Client: The target is a metallophosphoesterase family protein from Brevibacterium: MSTRFFTSDLHLGHDFVARTRGFDSADEHDAAILDAWASTVGARDQVWVLGDLTMSDHRRAIEQIAKLPGTKHLIAGNHDACHPMHRRAHTRQREYFAAFESVQTMATMKIADQKVLLSHFPYTGDHAGTNDRYPHVRLRDEGYPLLCGHVHDEWAIQEAQFNVGVDVAEAFAPFAEPAIAAWLKERT

The starting nanobody, numbered sequentially along the chain, is: QVQLVESGGGLVQAGDSLRVSCAGSGFTFDVYRMGWFRQAPGKEREFVASISTTGRPTYADSVRGRFTISRDNAESMMYLQMNSLKPEDTAVYYCAATLVGGPFEPDPEKYSYWGQGTQVTVSS

A model of the two together, with the target as the first chain:
Amino acid sequence: MSTRFFTSDLHLGHDFVARTRGFDSADEHDAAILDAWASTVGARDQVWVLGDLTMSDHRRAIEQIAKLPGTKHLIAGNHDACHPMHRRAHTRQREYFAAFESVQTMATMKIADQKVLLSHFPYTGDHAGTNDRYPHVRLRDEGYPLLCGHVHDEWAIQEAQFNVGVDVAEAFAPFAEPAIAAWLKERT
Amino acid sequence: QVQLVESGGGLVQAGDSLRVSCAGSGFTFDVYRMGWFRQAPGKEREFVASISTTGRPTYADSVRGRFTISRDNAESMMYLQMNSLKPEDTAVYYCAATLVGGPFEPDPEKYSYWGQGTQVTVSS
Repeated sequence: MSTRFFTSDLHLGHDFVARTRGFDSADEHDAAILDAWASTVGARDQVWVLGDLTMSDHRRAIEQIAKLPGTKHLIAGNHDACHPMHRRAHTRQREYFAAFESVQTMATMKIADQKVLLSHFPYTGDHAGTNDRYPHVRLRDEGYPLLCGHVHDEWAIQEAQFNVGVDVAEAFAPFAEPAIAAWLKERT
Repeated sequence: QVQLVESGGGLVQAGDSLRVSCAGSGFTFDVYRMGWFRQAPGKEREFVASISTTGRPTYADSVRGRFTISRDNAESMMYLQMNSLKPEDTAVYYCAATLVGGPFEPDPEKYSYWGQGTQVTVSS
């Protein structure tokens, strides 16, 4: 039986982010992130990555993810070259298909018999500050539960928003659908 | 509905051991990180220990080496074995659960569900 997993904000190859997460180097950080995924996700599972794979070496990050288990789907974030907010995004989507079966800016799915939206950006909220950046790419809050990233460790759950970023995940591992389902049932 | 129920508290003498338990119901126990917090009169609630969904423990420095946290996912139970108790361990001990949190999650604000607490009193 296959399982859907959710993760976000990997920031592979980023020395500063690695240090804020308690690693001495980007190499140690990347190894821990990739190992957490490989230890958790089976070959027949799905992984929905809600963006921000890396801030710089996109080709390398895509190659690293391609080697990981599972069928992968990307919901692009602000640091992903393929996100339409970037002027050249239309020329940067094909390279992502080396690792991902789909590249989108949002998605919908059913979890625990509820319609759930996926986006890199929350309805409201941002990291390391009070301003909500990128208002033009945020989904309108019409009451649907949202899986998101972007806010890193600012919050894990806020109202109808569940942050699936590695900063709020146990051992940096992807969140399994049963955890999301438990949250959704709690809300009702 | 979600319930967390602590038991096993009591009055003991310094140096004694005590085991407190937490029974979970109304939710999928094995997808939650579980934690023990404590609150002494007039103080803030403080982190004691937590245990991951797969059984990896984390301890506050003040209890490391004396306390052991464990969980039984099949029975939806969490335990705290408290050895070499000191008067400063006197507090109400709370069971807590969260779906989220980093590898070490001492912040009580990150926990969604709480028990009513069980009193542990250690006399000198």

Consultant: All the structures and outcomes here are computed predictions, not measurements.

Client: The first round makes Tyr32Pro in the binder's CDR1 and Pro103Asp in CDR3. The starting design has no reliable pose, so neither has known contacts. Do we lose affinity?

Consultant: Yes, predicted affinity falls. No convincing pose emerges to explain why, and we keep the starting design.

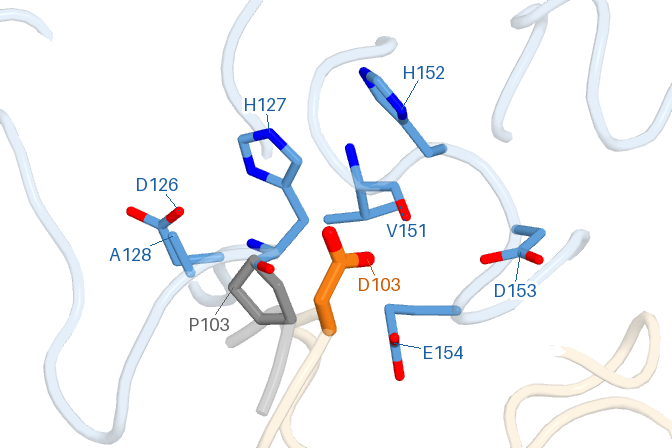
Pro103Asp near target His152, Asp153 and Glu154, with the old binder laid onto the new pose, the old side chain gray, the new one orange and target residues blue. Throughout, dashed lines are the polar contacts of just the one model drawn; some don't hold up in repeat predictions, and the text doesn't count them.

Client: Leu99 in CDR3 also has no known partner. Does the Leu99Asp variant bind more tightly?

Consultant: No, predicted binding is weaker. Trading a hydrophobic side chain for a charge leaves the pose unresolved, so Leu99 stays.

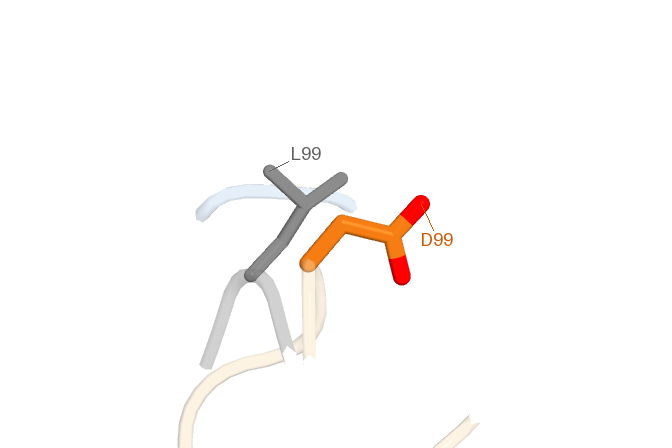
Leu99Asp, with the old binder overlaid and no target residue close enough to draw.

Client: What is the net effect of Val31Tyr in CDR1 with Gly102Lys in CDR3, again without known contacts?

Consultant: A predicted net loss. Both add bulk, but without a trustworthy pose I cannot say which matters. Neither is kept.

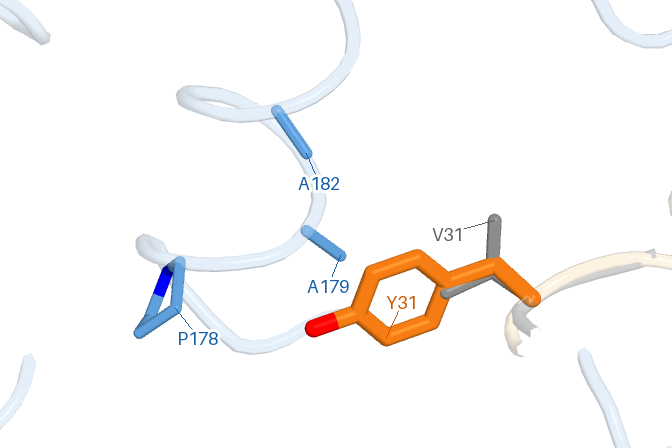
Val31Tyr near target Pro178, Ala179 and Ala182, with the old binder overlaid.

Client: Are Pro103Arg and Phe104Tyr, at CDR3 positions with no established partners, likely to hurt the interaction?

Consultant: No, they should help greatly, and a confident pose appears. Arg103 packs against target Asp153, forms a salt bridge with it and hydrogen-bonds to its backbone. Tyr104 bonds to that backbone too, and rests against target Trp155, Ala156 and Val168. A positive charge beside an aromatic ring plausibly suits this acidic and hydrophobic loop surface, though they share the credit. This becomes the working design.

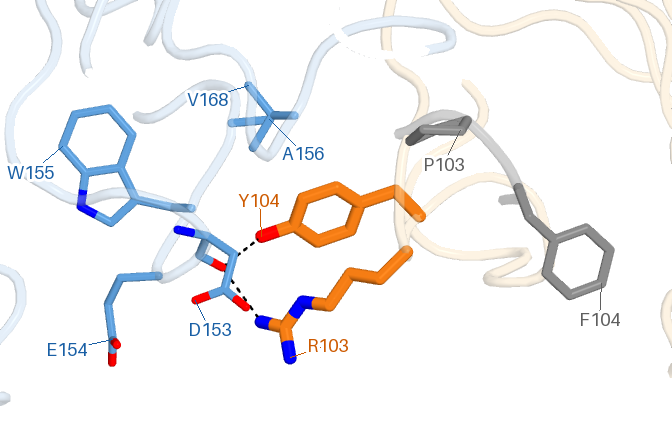
Pro103Arg and Phe104Tyr by target Asp153, Trp155, Ala156 and Val168, with the old binder overlaid.

Client: Gly102 makes a backbone hydrogen bond with target Ala169, and Arg103 holds target Asp153. How do Gly102Asn and Arg103Ala affect the bound state?

Consultant: It is strongly destabilised in the prediction, and the pose becomes uncertain. Alanine cannot form the salt bridge, and asparagine may restrict a backbone that needs glycine's freedom. We drop both.

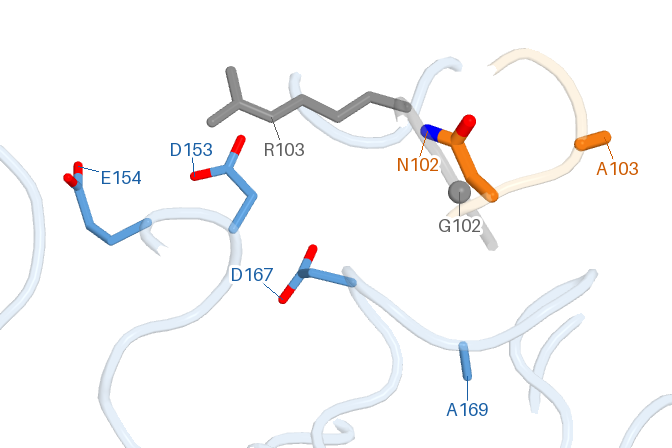
Gly102Asn and Arg103Ala near target Asp153, Asp167 and Ala169.

Client: In CDR3, Gly101 pairs its backbone with that of target Val168, while Ser112 hydrogen-bonds to target Glu186. Does a Gly101His, Ser112Asn variant bind more tightly?

Consultant: No, it is predicted to bind far less tightly, without a dependable pose. Histidine may crowd the closely paired backbones, although Asn112 could also be responsible. The working design stands.

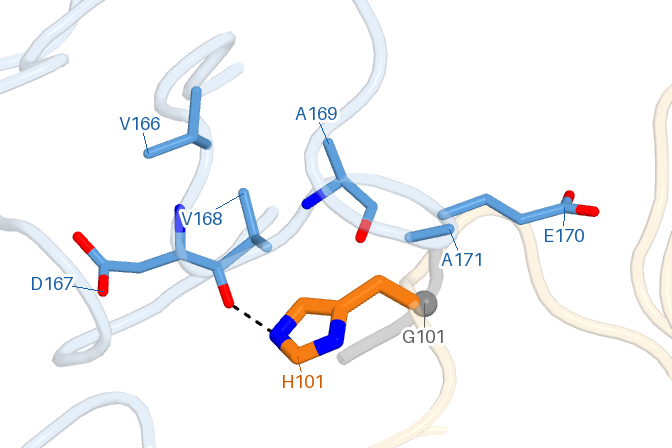
Gly101His beside target Val168, Ala169 and Glu170.

Client: Glu105 in CDR3 has no lasting contact with the target. If we make Glu105Pro, do we lose affinity?

Consultant: No, we are predicted to gain it. Pro105 makes no lasting contact either, and binder Ser52 stops packing against target Glu170, so contacts do not explain the gain. Proline may stiffen CDR3, or removing a negative charge may help near an acidic surface. We carry it forward.

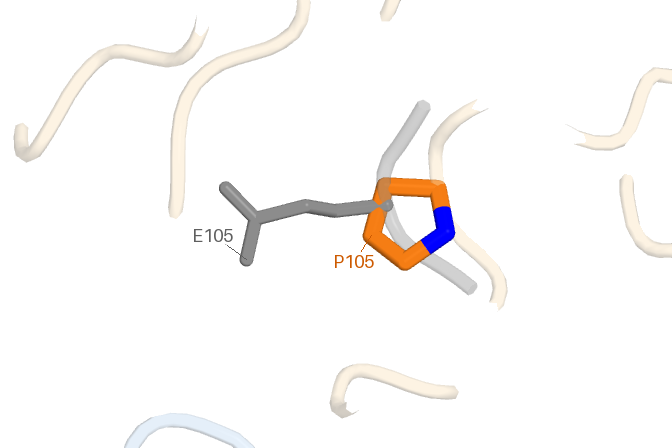
Glu105Pro, with no target residue close enough to draw.

Client: Its neighbour Pro106 also stays clear of the target. Does Pro106Thr bind more tightly than the working design?

Consultant: No, predicted binding is much weaker. Thr106 stays clear too, but other contacts rearrange. Binder Val100 gains target Phe162 and Phe175, while Gly101 loses its bond to target Val168, and Tyr104 loses target Asp153 and Ala156. In this setting, proline may help shape the loop, so it stays.

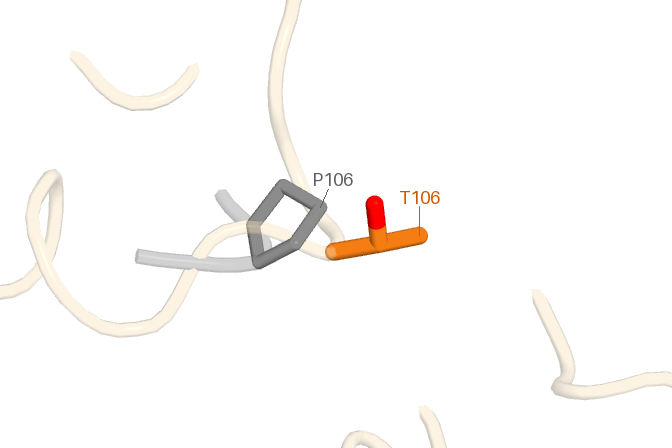
Pro106Thr, with no target residue near enough to show.

Client: Gly101 bonds to the backbone of target Val168, and Ser112 to target Glu186. What is the net effect of Gly101Trp with Ser112Lys?

Consultant: A large predicted loss. Trp101 lies against target Ala169 and Glu170, and Lys112 forms a salt bridge with Glu186. But the Val168 bond disappears, as does binder Arg33's salt bridge with Glu170. As with histidine, a ring at 101 may be too bulky, though position 112 changes both times. Neither is kept.

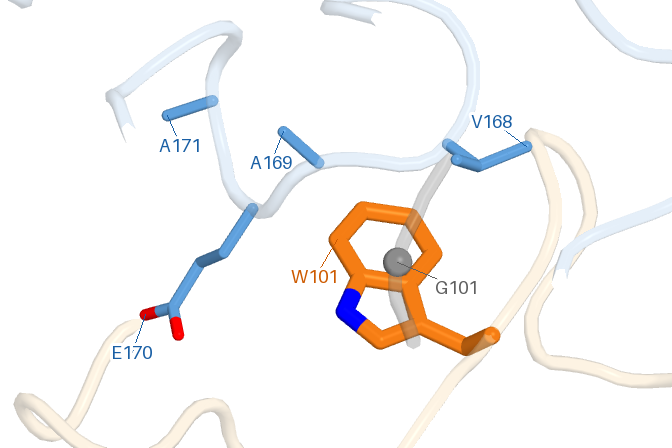
Gly101Trp beside target Val168, Ala169 and Glu170.

Client: Val100 packs against target Ala156 and Ile157, and Gly102 bonds to the backbone of target Ala169. Are Val100Phe and Gly102Ser likely to hurt?

Consultant: Yes, the prediction is that they hurt badly. Phe100 additionally reaches target Phe162, Val168 and Phe175, but Ser102 loses the Ala169 bond. The pose shifts, and binder Val31 leaves Pro178 and Ala179 on the target's helix. Extra hydrophobic contact may come at the cost of overall fit. We discard the pair.

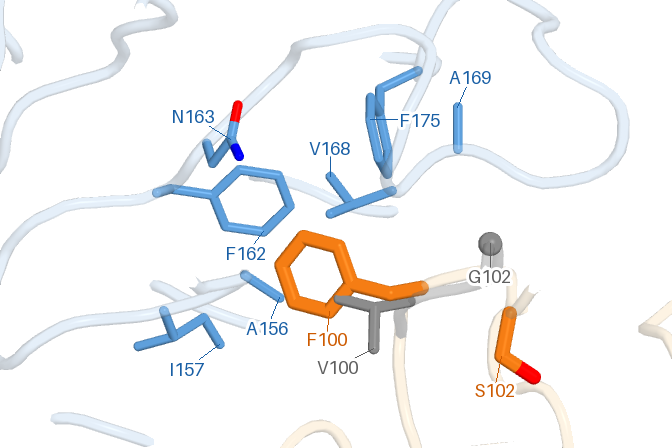
Val100Phe and Gly102Ser among target Ala156, Ile157, Phe162, Val168, Ala169 and Phe175.

Client: Val100 still meets target Ala156 and Ile157, and Tyr113, ending CDR3, rests on target Glu186. How would you characterise Val100Thr with Tyr113Lys?

Consultant: The modelled bound state is greatly destabilised. Thr100 swaps target Ile157 for Phe162 and Phe175, Lys113 forms a salt bridge with Glu186, and binder Tyr104 loses target Asp153 and Ala156. A hydroxyl may suit that hydrophobic patch poorly, or the tyrosine ring at 113 may be missed. Neither goes forward.

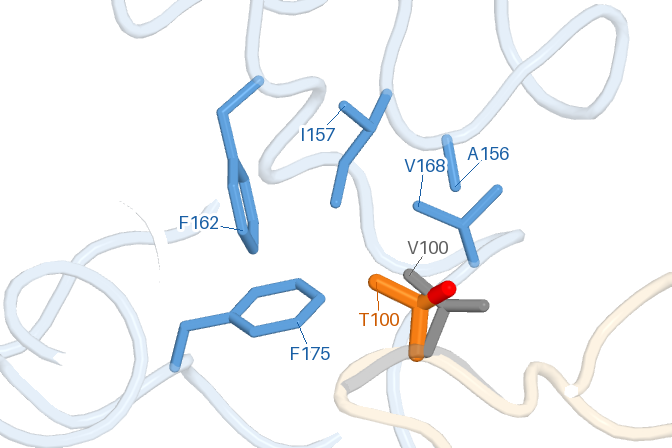
Val100Thr near target Ala156, Ile157, Phe162 and Phe175.

Client: Arg33 in CDR1 packs against target Glu170 and forms a salt bridge, while Pro106 has no steady partner. Does Arg33Ile with Pro106Thr bind more tightly?

Consultant: Yes, more tightly in the prediction. Ile33 only grazes Glu170 and Thr106 makes no steady contact, but Thr53 in CDR2 now packs against Glu170 and hydrogen-bonds to it through backbone and side chain. Removing arginine may free that glutamate for CDR2. Since Pro106Thr alone is unfavourable, Ile33 appears to make the difference. Both join the working design.

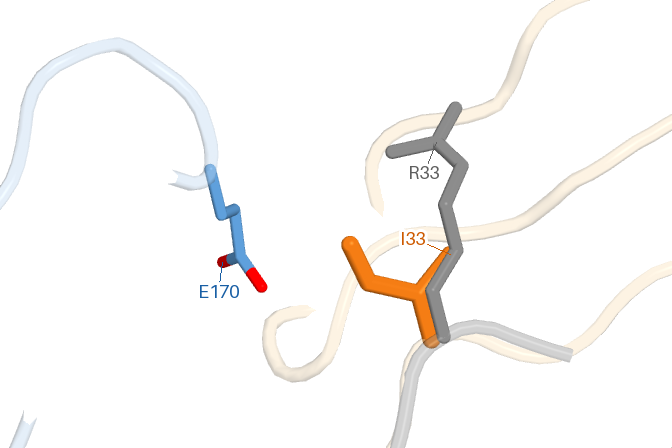
Arg33Ile beside target Glu170.

Client: Gly101 has its backbone bond to target Val168, and Lys110 in CDR3 has no steady partner. If we make Gly101Ala and Lys110Ala, do we lose affinity?

Consultant: No, predicted affinity rises. Ala101 keeps the bond and nestles against target Ala169 and Glu170, while Ala110 stays clear. Binder Gly102 loses its Ala169 bond, but Ser52 and Thr54 gain hydrogen bonds to Glu170, and Leu99 reaches target Phe162. A methyl group may fit where rings do not, though Lys110Ala could contribute. We keep both.

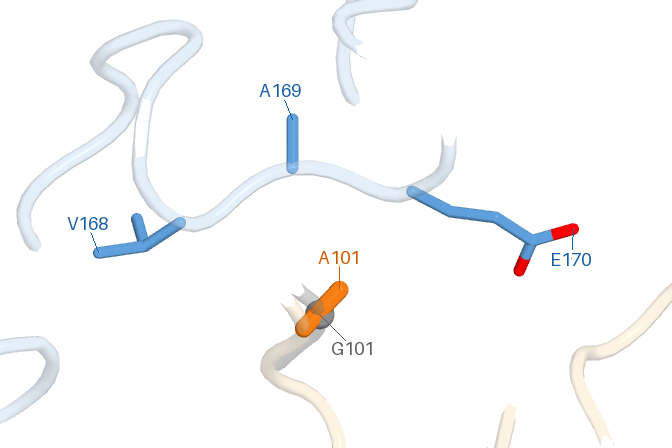
Gly101Ala against target Val168, Ala169 and Glu170.

Client: Tyr104 now hydrogen-bonds to the backbone of target Asp153, Glu154 and Trp155, and packs against Trp155, Ala156 and Val168. Does Tyr104Leu bind more tightly?

Consultant: No, binding is predicted to be far weaker. Leu104 holds no steady contact, and CDR2's grip on target Glu170 loosens. Leucine lacks both ring and hydroxyl, so hydrophobicity alone seems insufficient. Tyr104 stays.

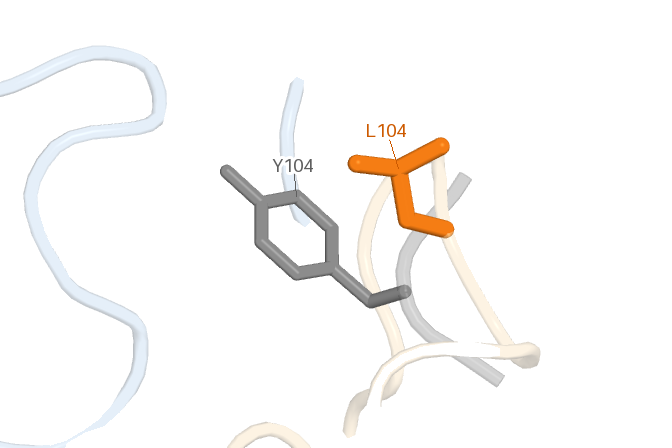
Tyr104Leu, with the old binder overlaid and no target residue close enough to draw.

Client: Tyr104 has those same partners, and Thr106 has none. What is the net effect of Tyr104Phe with Thr106Ile?

Consultant: Essentially none is predicted. Phe104 loses the hydrogen bonds but packs against target Asp153, Trp155, Ala156 and Val168, while Ile106 stays clear. Set beside leucine, this suggests the ring matters more than the hydroxyl, though Ile106 might mask a cost. The working design is unchanged.

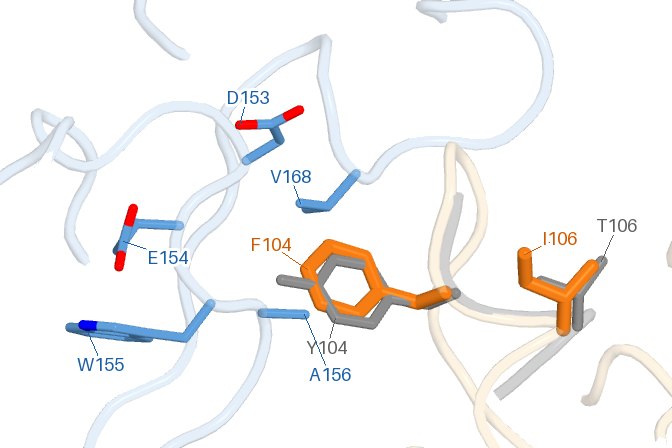
Tyr104Phe and Thr106Ile, with target Asp153, Trp155, Ala156 and Val168.

Client: Thr54 in CDR2 hydrogen-bonds to target Glu170 through its backbone and side chain. Is Thr54Pro likely to hurt?

Consultant: Yes, it is predicted to hurt considerably. Pro54 only brushes Glu170. Proline has neither a backbone NH nor a hydroxyl to donate a hydrogen bond, which probably explains the loss. We retain Thr54.

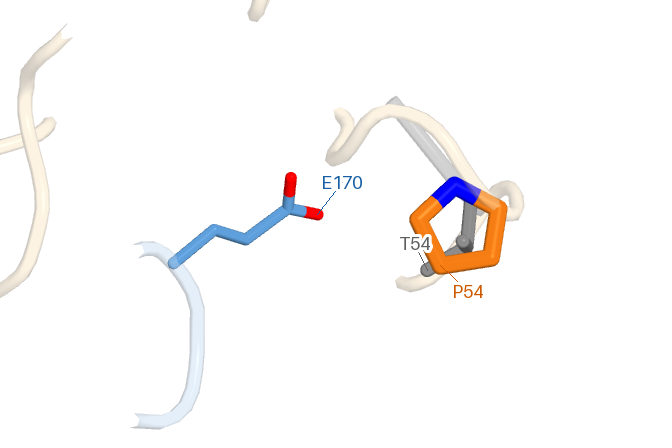
Thr54Pro beside target Glu170.

Client: Which design is best overall?

Consultant: The one carrying Arg33Ile, Gly101Ala, Pro103Arg, Phe104Tyr, Glu105Pro, Pro106Thr and Lys110Ala. It has a confident modelled interface and is predicted to bind far better than the start.

Its sequence is: QVQLVESGGGLVQAGDSLRVSCAGSGFTFDVYIMGWFRQAPGKEREFVASISTTGRPTYADSVRGRFTISRDNAESMMYLQMNSLKPEDTAVYYCAATLVAGRYPTDPEAYSYWGQGTQVTVSS

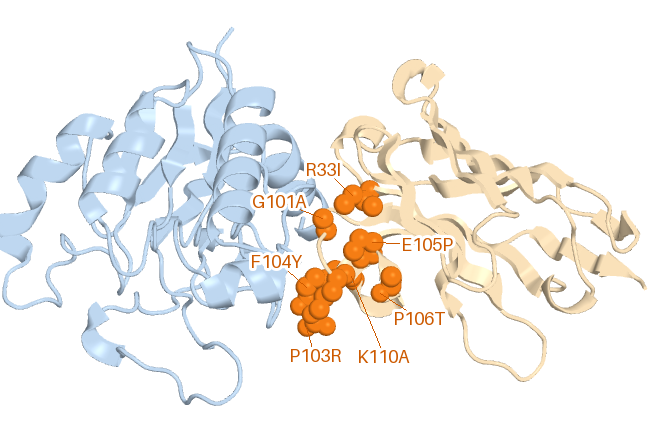
The final complex, with the target pale blue, the binder pale orange and side chains that differ from the start as orange spheres.

Client: What does this target want from a binder?

Consultant: The predictions favor arginine at binder position 103 facing target Asp153, and an aromatic ring at 104 against target Trp155, Ala156 and Val168. Alanine at 101 allows backbone pairing with Val168, with glycine beside it at 102. Target Glu170 suits the hydrogen-bond donors of binder Ser52, Thr53 and Thr54, with isoleucine at 33 apparently leaving them room.

Hydrophobic binder residues cover the nonpolar surface: Val100 on target Ala156 and Ile157, and Leu99 on Phe162 and the helix at Ala179, Ala182 and Trp183. Binder Val31 and Tyr32 also lie along that helix, where Tyr32, Ser112 and Tyr113 meet target Glu186. Away from the target, proline is favored at 105.

The predictions argue against aspartate at 99, leucine at 104 and proline at 54. Less certainly, since they come from paired mutations, they discourage rings at 100 or 101, threonine at 100, replacing Gly102, and lysine at 112 or 113, even when it adds a salt bridge.